# Side-chain choices for a nanobody against a nuclear receptor domain

The target is an NR LBD domain-containing protein from Caenorhabditis, and the sequence below may be only one domain of it. Nuclear receptor ligand-binding domains are typically built from packed helices.

Target sequence: MFAIPAPPVRKQLKPVISKEEYVGMKRKLRSFNNFKRHPRASRPELKVFLMAVELLYSTTDKFRQMPATQNNMDHIRGLIAKSNEFEDILIRVVLRGEKLDDVLKKNYPK

The binder is a nanobody, a single antibody domain that usually reaches its target through three loops, CDR1, CDR2 and CDR3. Residues are numbered sequentially along each chain as shown.

Starting nanobody: QVQLVESGGGLVQAEGSLRLSCLVSGDMDFALMMGWYRQAPGKQREFVARIFLAGSTDYADSVRGRFTISKDNSKKTLYLQMGSLQPEDTAVYYCRLDSIFDYWGQGTQVTVSS

The predicted pose of the binder on its target:
């Protein structure tokens, strides 16, 4: 007379980014592809910023598949915050004509 | 994941010179700024020098003219050449790399004796 143990209750973690965040990031990728065509965006010193922002946005599908563990949350939210910062730097350099290292000095206080 | 390992610290007499190295393991491609900071006993960590992606540098007033920051991207190494060392330069020196994330080394001790 042996009771079959109930299967363990599975706890389904939500994705690390919300559906609203995912849609917003896909929209930003489209705008960013247009931004890259600006003549001043081709400067070689901006390549690292352009590649980093493009890489982040192009991996958003993967973020939607990642469970919201604390480690994943900390990592992905940090990447999103840094990408937003990189976009601001790019806007200031490309659209406003500011010098890159001057922008960086303002963004990274001593 | 990036790790920073400082080396080159030690004991040196006043007016002496020392060269610190910071080896970057992992992805360095997005390093926007690298720098050196120091912390003397009982004091807060303070800025020493930094170098930006395009090569611009910035120095604390207390070290300007005596210290030189440089990097070698092919060796993934940041340097601090320290000259005219004084006892007040005694501290643990930390390497910092700011990219997507902000990374710090564990520090190397520099002791300047009179």
């Amino acid at each position: 007379m042996f009771a079959i143990p109930a299967p363990p209750v599975r706890k389904q973690l939500k994705p690390v980014i919300s559906k609203e965040e995912y849609v917003g990031m896909k929209r930003k990728l489209r705008s960013f592809n247009n931004f890259k065509r600006h003549p001043r965006a081709s400067r070689p010193e901006l390549k690292v910023f352009l590649m980093a922002v493009e890489l982040l946005y192009s991996t958003t599908d993967k973020f939607r598949q990642m469970p919201a563990t604390q480690n994943n949350m900390d990592h992905i939210r940090g990447l999103i915050a840094k990408s937003n910062e990189f976009e601001d730097i790019l806007i200031r350099v490309v659209l406003r004509g500011e010098k890159l290292d001057d922008v960086l000095k303002k963004n990274y206080p001593k | 994941q990036v790790q920073l390992v400082e080396s080159g610290g030690g004991l040196v007499q006043a007016e002496g010179s020392l060269r610190l190295s910071c080896l970057v393991s992992g992805d360095m491609d997005f390093a926007l700024m690298m720098g050196w900071y120091r912390q003397a006993p009982g004091k807060q960590r303070e800025f020493v020098a930094r170098i930006f992606l395009a090569g611009s540098t910035d120095y604390a007033d207390s070290v300007r003219g005596r210290f030189t920051i440089s990097k070698d991207n092919s060796k993934k190494t940041l340097y601090l050449q320290m000259g005219s060392l004084q006892p007040e330069d005694t501290a643990v020196y930390y390497c910092r790399l700011d990219s997507i994330f902000d990374y710090w080394g564990q520090g190397t001790q520099v002791t300047v004796s009179s």

The target site considered here is mostly helical. It mixes greasy residues, such as Val48, Phe49, Met51, Leu55, Phe86 and Leu100, with charged ones, such as Lys82, Asp101 and Lys105. A loop adds Tyr108, Pro109 and Lys110. Both the structures and the outcomes described here are calculated; nothing has been measured.

Each variant is compared with the parent, the best design so far. The starting nanobody is the first parent, and its placement on the target cannot be modelled reliably, so its residues have no dependable contacts to describe.

## p.Leu32Asp + p.Ser56Arg

The first variant changes CDR1 and CDR2. Leu32, greasy and uncharged, becomes a negatively charged aspartate, while the small polar Ser56 becomes a long, positively charged arginine. What the old residues touch is unknown.

The pair is predicted to be harmful, so the parent is unchanged. The variant has no reliable placement either, and the contacts therefore cannot explain the result.

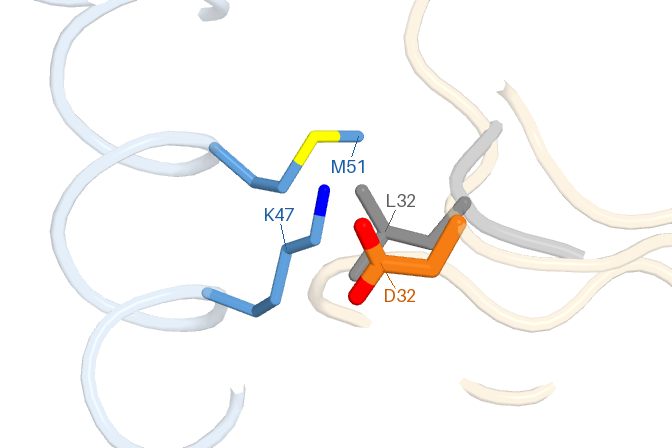
p.Leu32Asp near the target's Lys47 and Met51, with the old side chain gray, the new one orange, target residues blue, and the old binder laid onto the variant's modelled pose. Each close-up shows one of several predicted models, with close polar atoms joined by dashes; the text counts only contacts that most of the models share.

## p.Phe52Trp + p.Ser56Tyr

Both replacements lie in CDR2. Phe52 becomes the larger aromatic tryptophan, and Ser56 becomes tyrosine, which keeps a hydroxyl but adds a ring. Again, the parent offers no trustworthy contacts for either residue.

This variant, too, is predicted to be harmful, and the starting nanobody remains the parent. No dependable contacts appear, so the cause stays open.

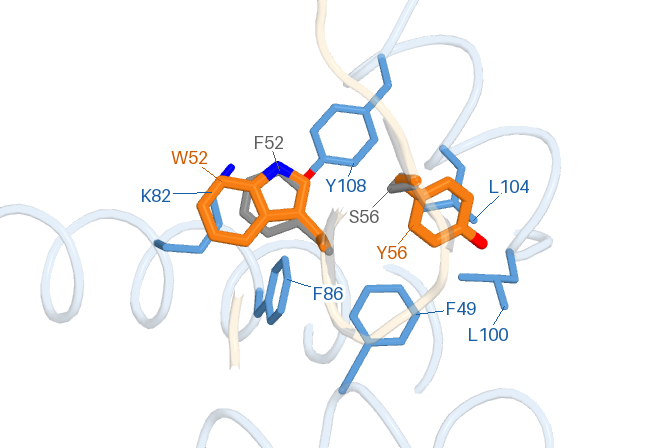
p.Phe52Trp and p.Ser56Tyr near target residues including Phe49, Phe86, Leu100 and Tyr108, with the old binder laid onto the variant's modelled pose.

## p.Phe52Leu + p.Asp58Glu

CDR2 changes at two places. Phe52 gives way to leucine, which is smaller and not aromatic, and Asp58 to glutamate, which keeps the negative charge on a longer side chain. The old contacts are still unknown.

Together these replacements are predicted to be helpful, and both are carried forward in the new parent. The interface can now be modelled with confidence: the binder's Leu52 rests against the target's Asp101 and Lys105, and Glu58 lies against Lys105. Opposite charges probably suit Glu58 to that lysine, though the gain cannot be divided between the two changes.

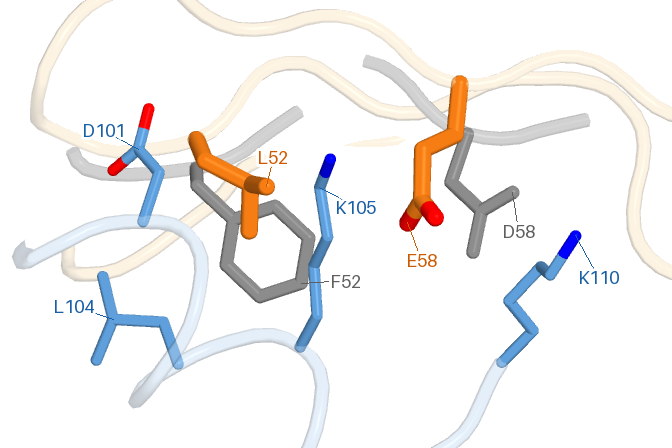
p.Phe52Leu and p.Asp58Glu beside the target's Asp101, Leu104, Lys105 and Lys110.

## p.Gly55Tyr + p.Ser56His

The new parent's Gly55 makes a backbone hydrogen bond to the target's Asp101. Its neighbor Ser56 hydrogen-bonds to the same aspartate through both backbone and side chain, and also sits against it. Here glycine becomes tyrosine and serine becomes histidine.

The variant is predicted to be strongly harmful, and the parent stays. Neither new residue has a dependable contact. Two much larger side chains may crowd the tight approach to Asp101.

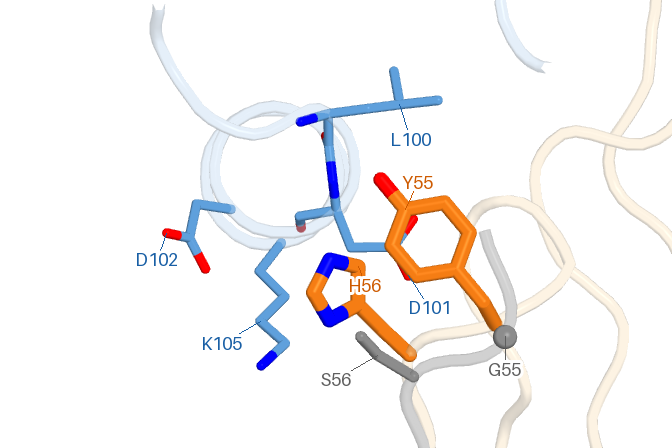
p.Ser56His and p.Gly55Tyr near the target's Leu100, Asp101, Asp102 and Lys105, with the variant laid onto the parent's modelled pose.

## p.Leu52Tyr + p.Gly55Glu

In the parent, Leu52 packs against the target's Asp101 and Lys105, while Gly55 offers its backbone hydrogen bond to Asp101. The variant places tyrosine at 52 and glutamate at 55.

A strongly harmful effect is predicted, so neither replacement is kept. The modelled interface is no longer dependable. Glutamate brings both bulk and a negative charge close to the negatively charged Asp101, a likely source of trouble, although the tyrosine may contribute as well.

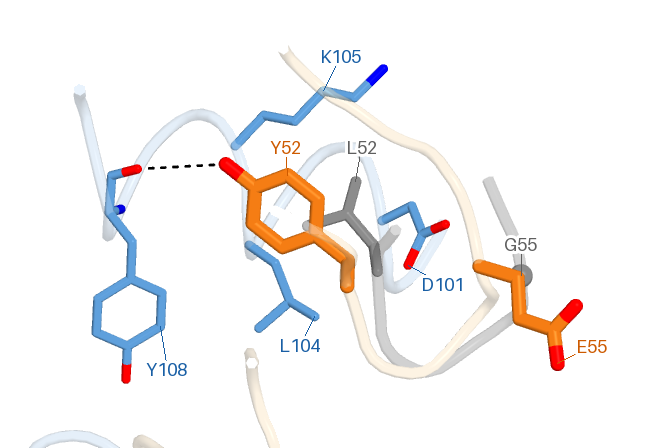
p.Leu52Tyr and p.Gly55Glu beside the target's Asp101, Leu104, Lys105 and Tyr108.

## p.Phe30Tyr + p.Ser56Tyr

Phe30, in CDR1, nestles against the target's Val48 and Met51. Ser56 holds Asp101 through its backbone and side chain. Both become tyrosine.

The double change is predicted to be strongly harmful, and the parent is retained. No reliable contacts remain for either tyrosine. At position 30 the added hydroxyl is probably a poor match for greasy neighbors, but the change at 56 could account for the loss just as well.

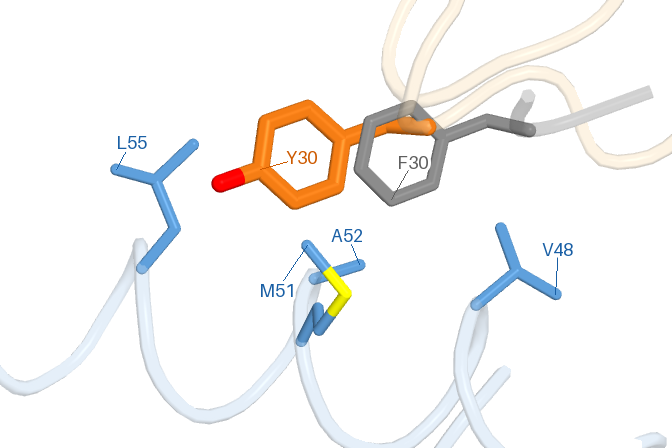
p.Phe30Tyr beside the target's Val48, Met51, Ala52 and Leu55.

## p.Leu53Ile + p.Ser56Asn

Leu53 of the binder packs on the target's Phe49 and Leu100, and Ser56 hydrogen-bonds to Asp101. Isoleucine replaces the leucine, keeping its greasy character but changing its shape; asparagine replaces the serine, staying polar but becoming larger.

Despite looking conservative, the pair is predicted to be strongly harmful and is not adopted. The model gives no trustworthy contacts for the new residues. Shape at 53 and size at 56 are both possible causes.

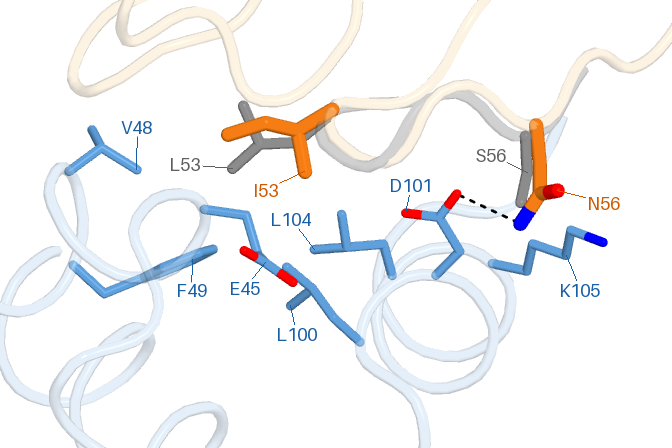
p.Leu53Ile and p.Ser56Asn near target residues including Val48, Phe49, Leu100 and Asp101.

## p.Gly55Glu + p.Ile100Thr

This variant joins two loops. Gly55 in CDR2 makes its backbone hydrogen bond to Asp101, while Ile100 in CDR3 packs against the target's Phe86. Glutamate and threonine take their places.

The combination is predicted to be harmful, leaving the parent as it was. Neither replacement has a dependable contact. Threonine is more polar than isoleucine and probably less at home beside Phe86, but glutamate at 55 is an equally plausible culprit.

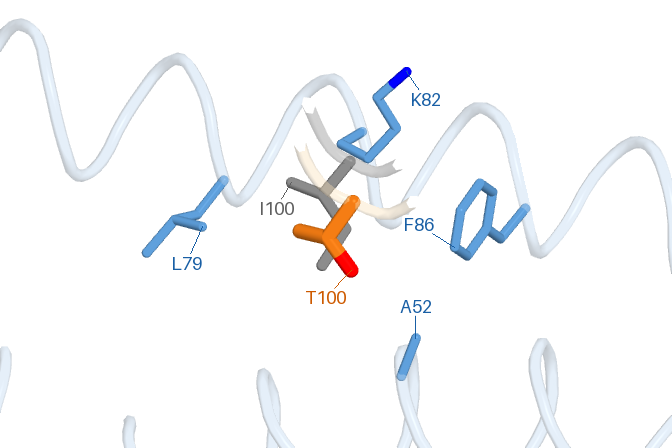
p.Ile100Thr beside the target's Ala52, Leu79, Lys82 and Phe86.

## p.Arg50Lys + p.Leu52Tyr

Arg50 hydrogen-bonds through its side chain to the backbone of the target's Tyr108 and lies along Lys110. Leu52 packs on Asp101 and Lys105. Lysine now stands at 50, preserving the positive charge, and tyrosine at 52.

This variant is predicted to be harmful, and the parent continues unchanged. The new residues have no reliable contacts. Lysine has fewer hydrogen-bonding groups than arginine, so matching charge alone may not be enough; tyrosine at 52 clouds that reading.

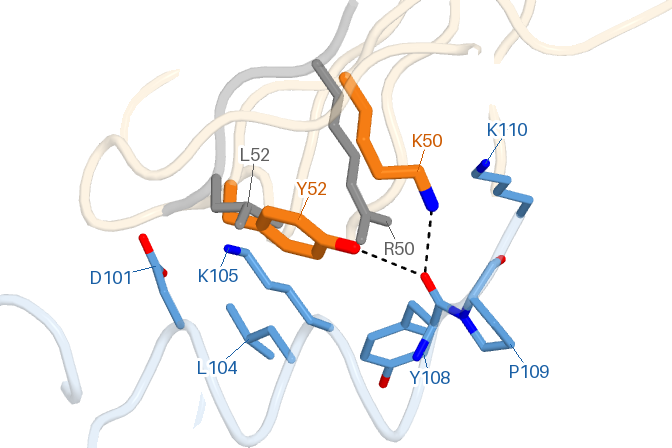
p.Leu52Tyr and p.Arg50Lys near target residues including Asp101, Lys105, Tyr108 and Lys110.

## p.Leu52Asn + p.Leu53Ile

Two neighboring leucines change. Leu52 covers the target's Asp101 and Lys105, and Leu53 packs on Phe49 and Leu100. The first becomes polar asparagine, the second isoleucine.

The prediction is strongly harmful, so both leucines stay in the parent. Their contacts have no dependable counterpart in the variant. Asparagine is similar in size to leucine but far more polar, which probably weakens greasy packing.

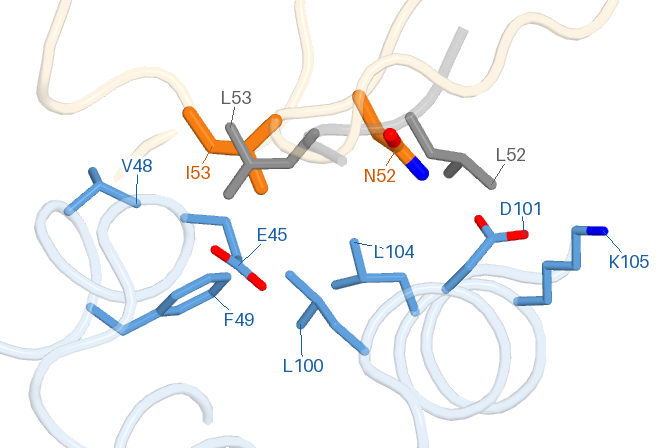
p.Leu53Ile and p.Leu52Asn near target residues including Phe49, Leu100, Asp101 and Lys105.

## p.Ser56Leu + p.Ser99Tyr

Ser56 makes its backbone and side-chain hydrogen bonds to Asp101. Ser99, in CDR3, only grazes the target's Lys82. Leucine replaces the first serine and tyrosine the second.

The variant is predicted to be strongly harmful and is set aside. Neither new side chain has a reliable contact. Leucine cannot form the side-chain hydrogen bond that Ser56 makes, a likely part of the cost, though the added ring at 99 may also matter.

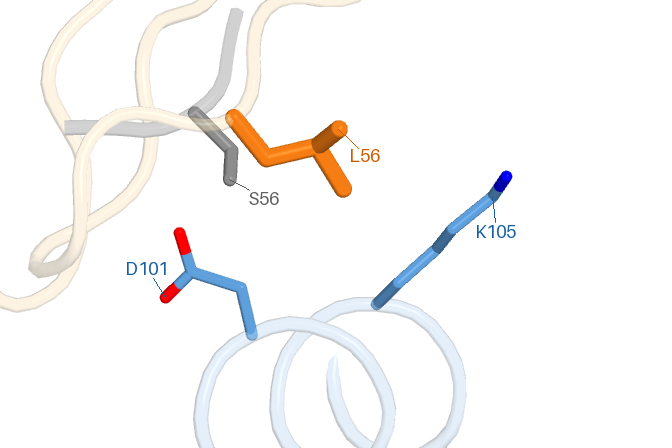
p.Ser56Leu beside the target's Asp101 and Lys105.

## p.Arg50Met + p.Leu52Asp

Arg50 bonds to the backbone of Tyr108 and rests on Lys110, while Leu52 packs against Asp101 and Lys105. Methionine removes the charge at 50; aspartate adds a negative one at 52.

Once more the effect is predicted to be strongly harmful, and the parent holds. The contacts at both positions lose their dependable model. Aspartate at 52 would probably be repelled by the target's Asp101, while methionine lacks arginine's hydrogen-bonding side chain.

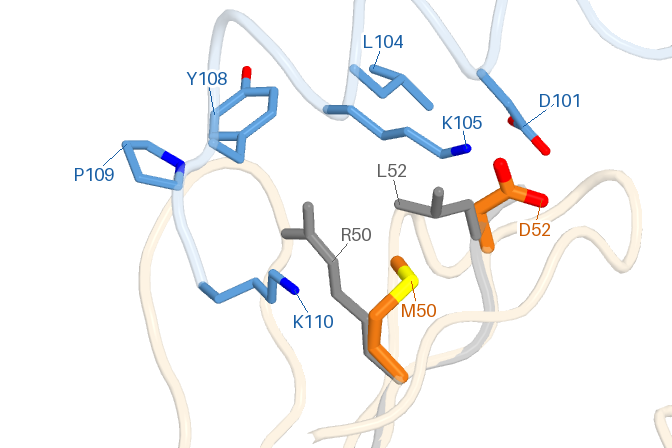
p.Arg50Met and p.Leu52Asp near target residues including Asp101, Lys105, Tyr108 and Lys110, with the variant laid onto the parent's modelled pose.

## p.Arg50Gly + p.Ala54Leu

Arg50 again provides the side-chain hydrogen bond to Tyr108's backbone and the packing on Lys110. Ala54 makes a backbone hydrogen bond to Asp101. Glycine strips away the side chain at 50, and leucine enlarges the one at 54.

These replacements are predicted to be strongly harmful, so neither passes to the parent. No trustworthy contacts are modelled at either site. Glycine cannot supply arginine's side-chain contacts, which is probably costly, but the bulk at 54 is not ruled out.

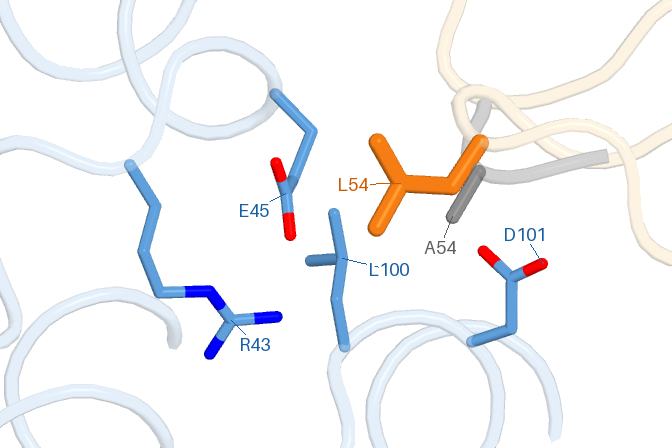
p.Ala54Leu near the target's Arg43, Glu45, Leu100 and Asp101, with the variant laid onto the parent's modelled pose.

## p.Phe30Tyr + p.Gly55Tyr

Phe30 packs on the target's Val48 and Met51, and Gly55 hydrogen-bonds to Asp101 through its backbone. Tyrosine goes in at both positions.

The pair is predicted to be harmful, and the parent remains in place. Reliable contacts are absent for both tyrosines. Replacing glycine with so large a residue may hinder the close contact at Asp101, but the two effects cannot be separated.

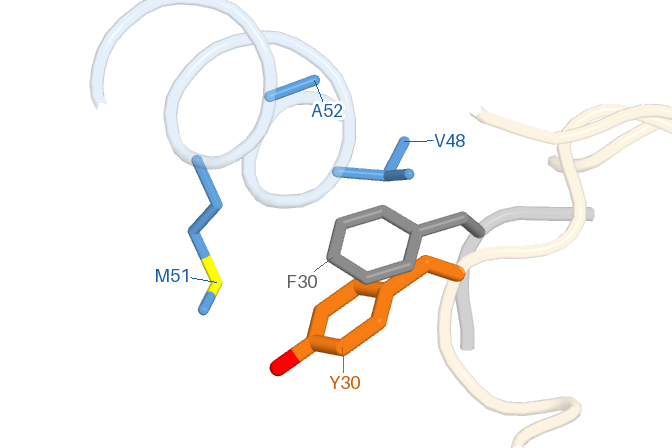
p.Phe30Tyr beside the target's Val48, Met51 and Ala52.

## p.Asp29Ala + p.Arg50Leu

Asp29, in CDR1, merely brushes the target's Val48. Arg50 is more engaged, with its hydrogen bond to the Tyr108 backbone and its packing on Lys110. Alanine and leucine replace them.

A strongly harmful effect is predicted, and the parent does not change. Neither replacement makes a dependable contact. Leucine cannot make arginine's side-chain hydrogen bond, the likelier loss given how little Asp29 touches.

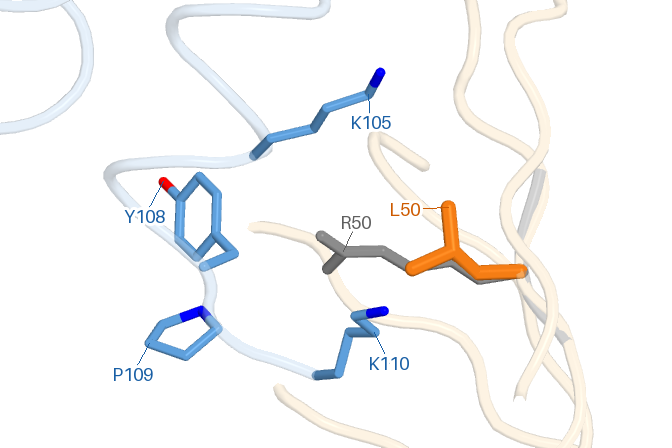
p.Arg50Leu near the target's Lys105, Tyr108, Pro109 and Lys110, with the variant laid onto the parent's modelled pose.

## p.Phe30Val + p.Ala54Gly

Phe30 lies against the target's Val48 and Met51; Ala54 contributes a backbone hydrogen bond to Asp101. Valine makes position 30 smaller while keeping it greasy, and glycine removes the small side chain at 54.

Together they are predicted to be strongly helpful, and both enter the new parent. Val30 packs on Met51 and Ala52, and Gly54 keeps the backbone bond to Asp101. Elsewhere, the binder's Leu53 gains contact with Val48, Asp98 forms a salt bridge with Lys82, and Ile100 reaches Leu55. The smaller side chains may allow a closer fit, but which one matters more is unresolved.

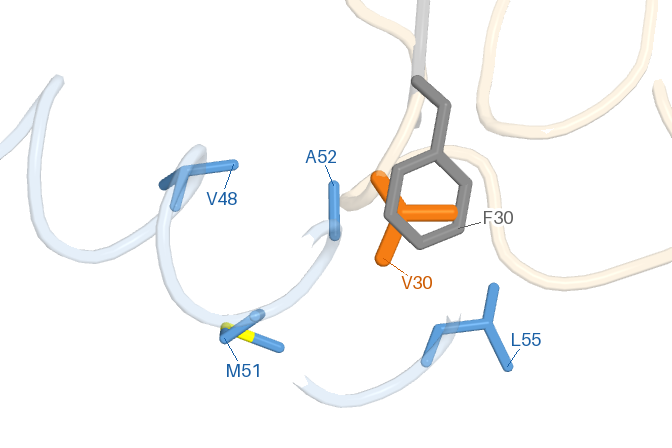
p.Phe30Val beside the target's Val48, Met51, Ala52 and Leu55.

## p.Asp29Leu + p.Ser99Leu

In this parent, Asp29 has no lasting contact with the target, and Ser99 just skims Lys82 and Phe86. Both become leucine, adding greasy bulk at the edges of the interface.

The variant is predicted to be harmful and is not carried forward. Leu29 still finds no steady partner, and Leu99 touches the same two residues as lightly as serine did. Meanwhile the binder's Ile100 loses its packing on Thr59 and Phe86. The added bulk may disturb this neighboring residue.

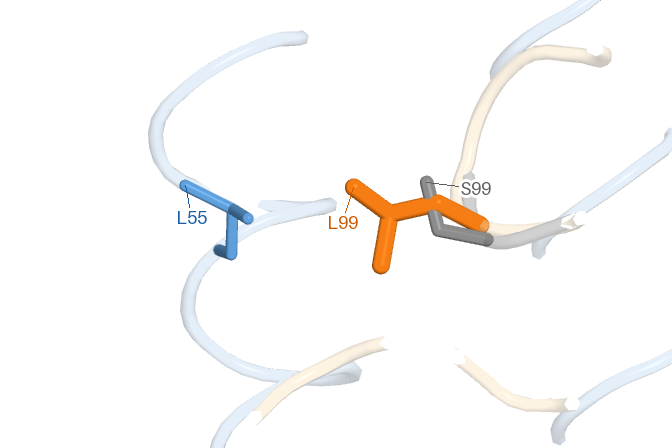
p.Ser99Leu near the target's Leu55.

## p.Leu52Phe + p.Gly54Ala

Leu52 packs on Asp101 and Lys105, and Gly54 makes a backbone hydrogen bond to Asp101. This variant returns both positions to the residues of the starting nanobody, phenylalanine and alanine.

The reversal is predicted to be strongly harmful, so leucine and glycine stay. Dependable contacts vanish at both positions. Alanine at 54 made the same backbone bond in the previous parent, so the larger phenylalanine is perhaps the greater problem, though this pair does not prove it.

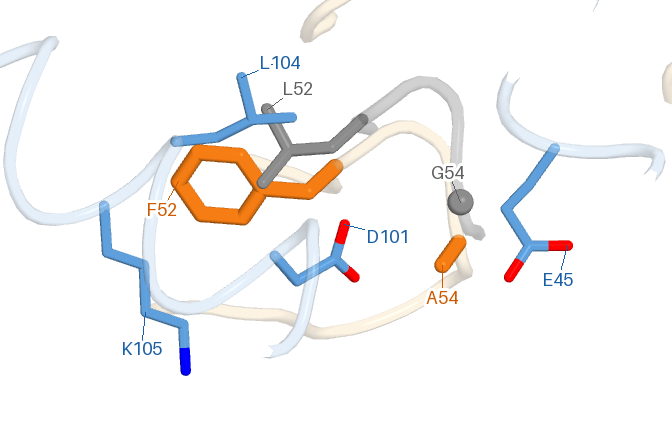
p.Leu52Phe and p.Gly54Ala near the target's Glu45, Asp101, Leu104 and Lys105.

## p.Gly54Ile + p.Ser56Val

Gly54 and Ser56 both hold Asp101, the glycine by its backbone and the serine by backbone and side chain. Isoleucine and valine replace them, each greasy and branched.

The outcome is predicted to be strongly harmful, and the parent stands. Neither new residue has a trustworthy contact. Valine is close to serine in size but cannot form its side-chain hydrogen bond, and isoleucine adds bulk at 54; either could be responsible.

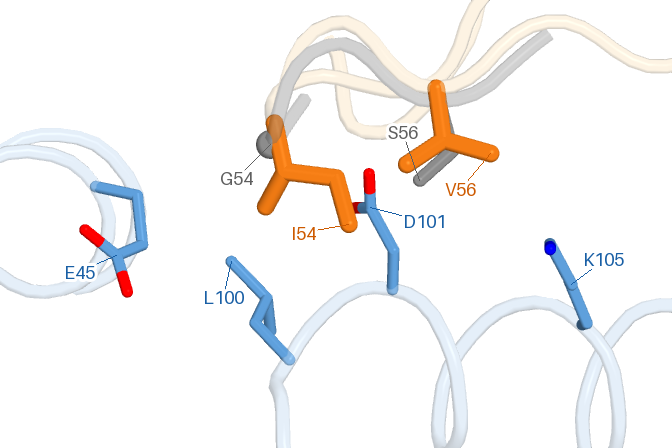
p.Gly54Ile and p.Ser56Val near the target's Glu45, Leu100, Asp101 and Lys105, with the variant laid onto the parent's modelled pose.

## The best design

The overall best is the last parent, which carries p.Phe30Val, p.Phe52Leu, p.Ala54Gly and p.Asp58Glu. Compared with the starting nanobody, these four replacements together are predicted to be strongly helpful.

Final nanobody: QVQLVESGGGLVQAEGSLRLSCLVSGDMDVALMMGWYRQAPGKQREFVARILLGGSTEYADSVRGRFTISKDNSKKTLYLQMGSLQPEDTAVYYCRLDSIFDYWGQGTQVTVSS

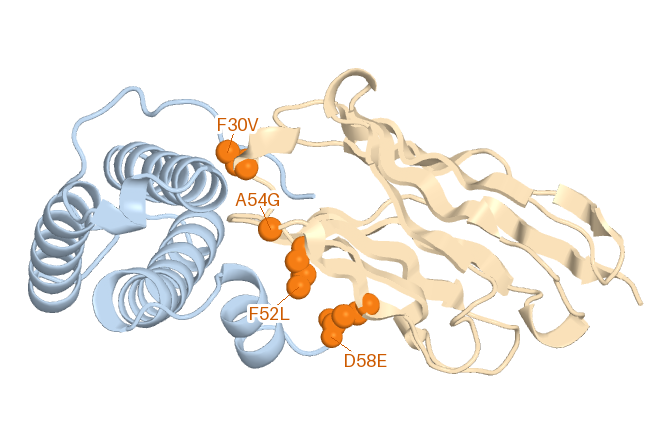
The whole modelled complex, with the target pale blue, the binder pale orange, and the side chains that differ from the start shown as orange spheres.

## What this target wants from a binder

The predictions favor a CDR2 that comes close to the target's Asp101. Positions 54, 55 and 56 all hydrogen-bond to it by backbone, and Ser56 adds its side chain. Glycine at 54 and 55 and serine at 56 are the favored choices. Every larger residue tried at 55 or 56 belongs to a harmful variant, as does valine at 56, which matches serine in size but not polarity. Alanine at 54 can work, but leucine and isoleucine there appear only in harmful pairs.

Around this center, position 52 favors leucine, a mid-sized greasy residue, over the aromatic or polar alternatives. Leucine at 53 packs on Val48, Phe49 and Leu100, and even isoleucine fares poorly in company. Arginine at 50 reaches the backbone of Tyr108; lysine, methionine, glycine and leucine all occur in harmful pairs. Glutamate at 58 suits Lys105 and Lys110, though it was tried only alongside Leu52.

CDR1 and CDR3 cover the greasy part of the site. A compact valine at 30 is favored, while tyrosine there is not. Leu32 packs on Phe49, Phe86 and Tyr108, and Met33 also meets Tyr108. Ile100 and Phe101 settle among Leu55, Leu56, Thr59, His75, Leu79 and Phe86, while Asp98 pairs with Lys82. Phe47, in the framework, adds contact with Lys110.

The predictions therefore advise against bulk or negative charge beside Asp101, polar groups in the greasy patches, and extra size at 99. Because every variant changes two residues at once, these are preferences for whole combinations, and the share owed to any single position remains uncertain.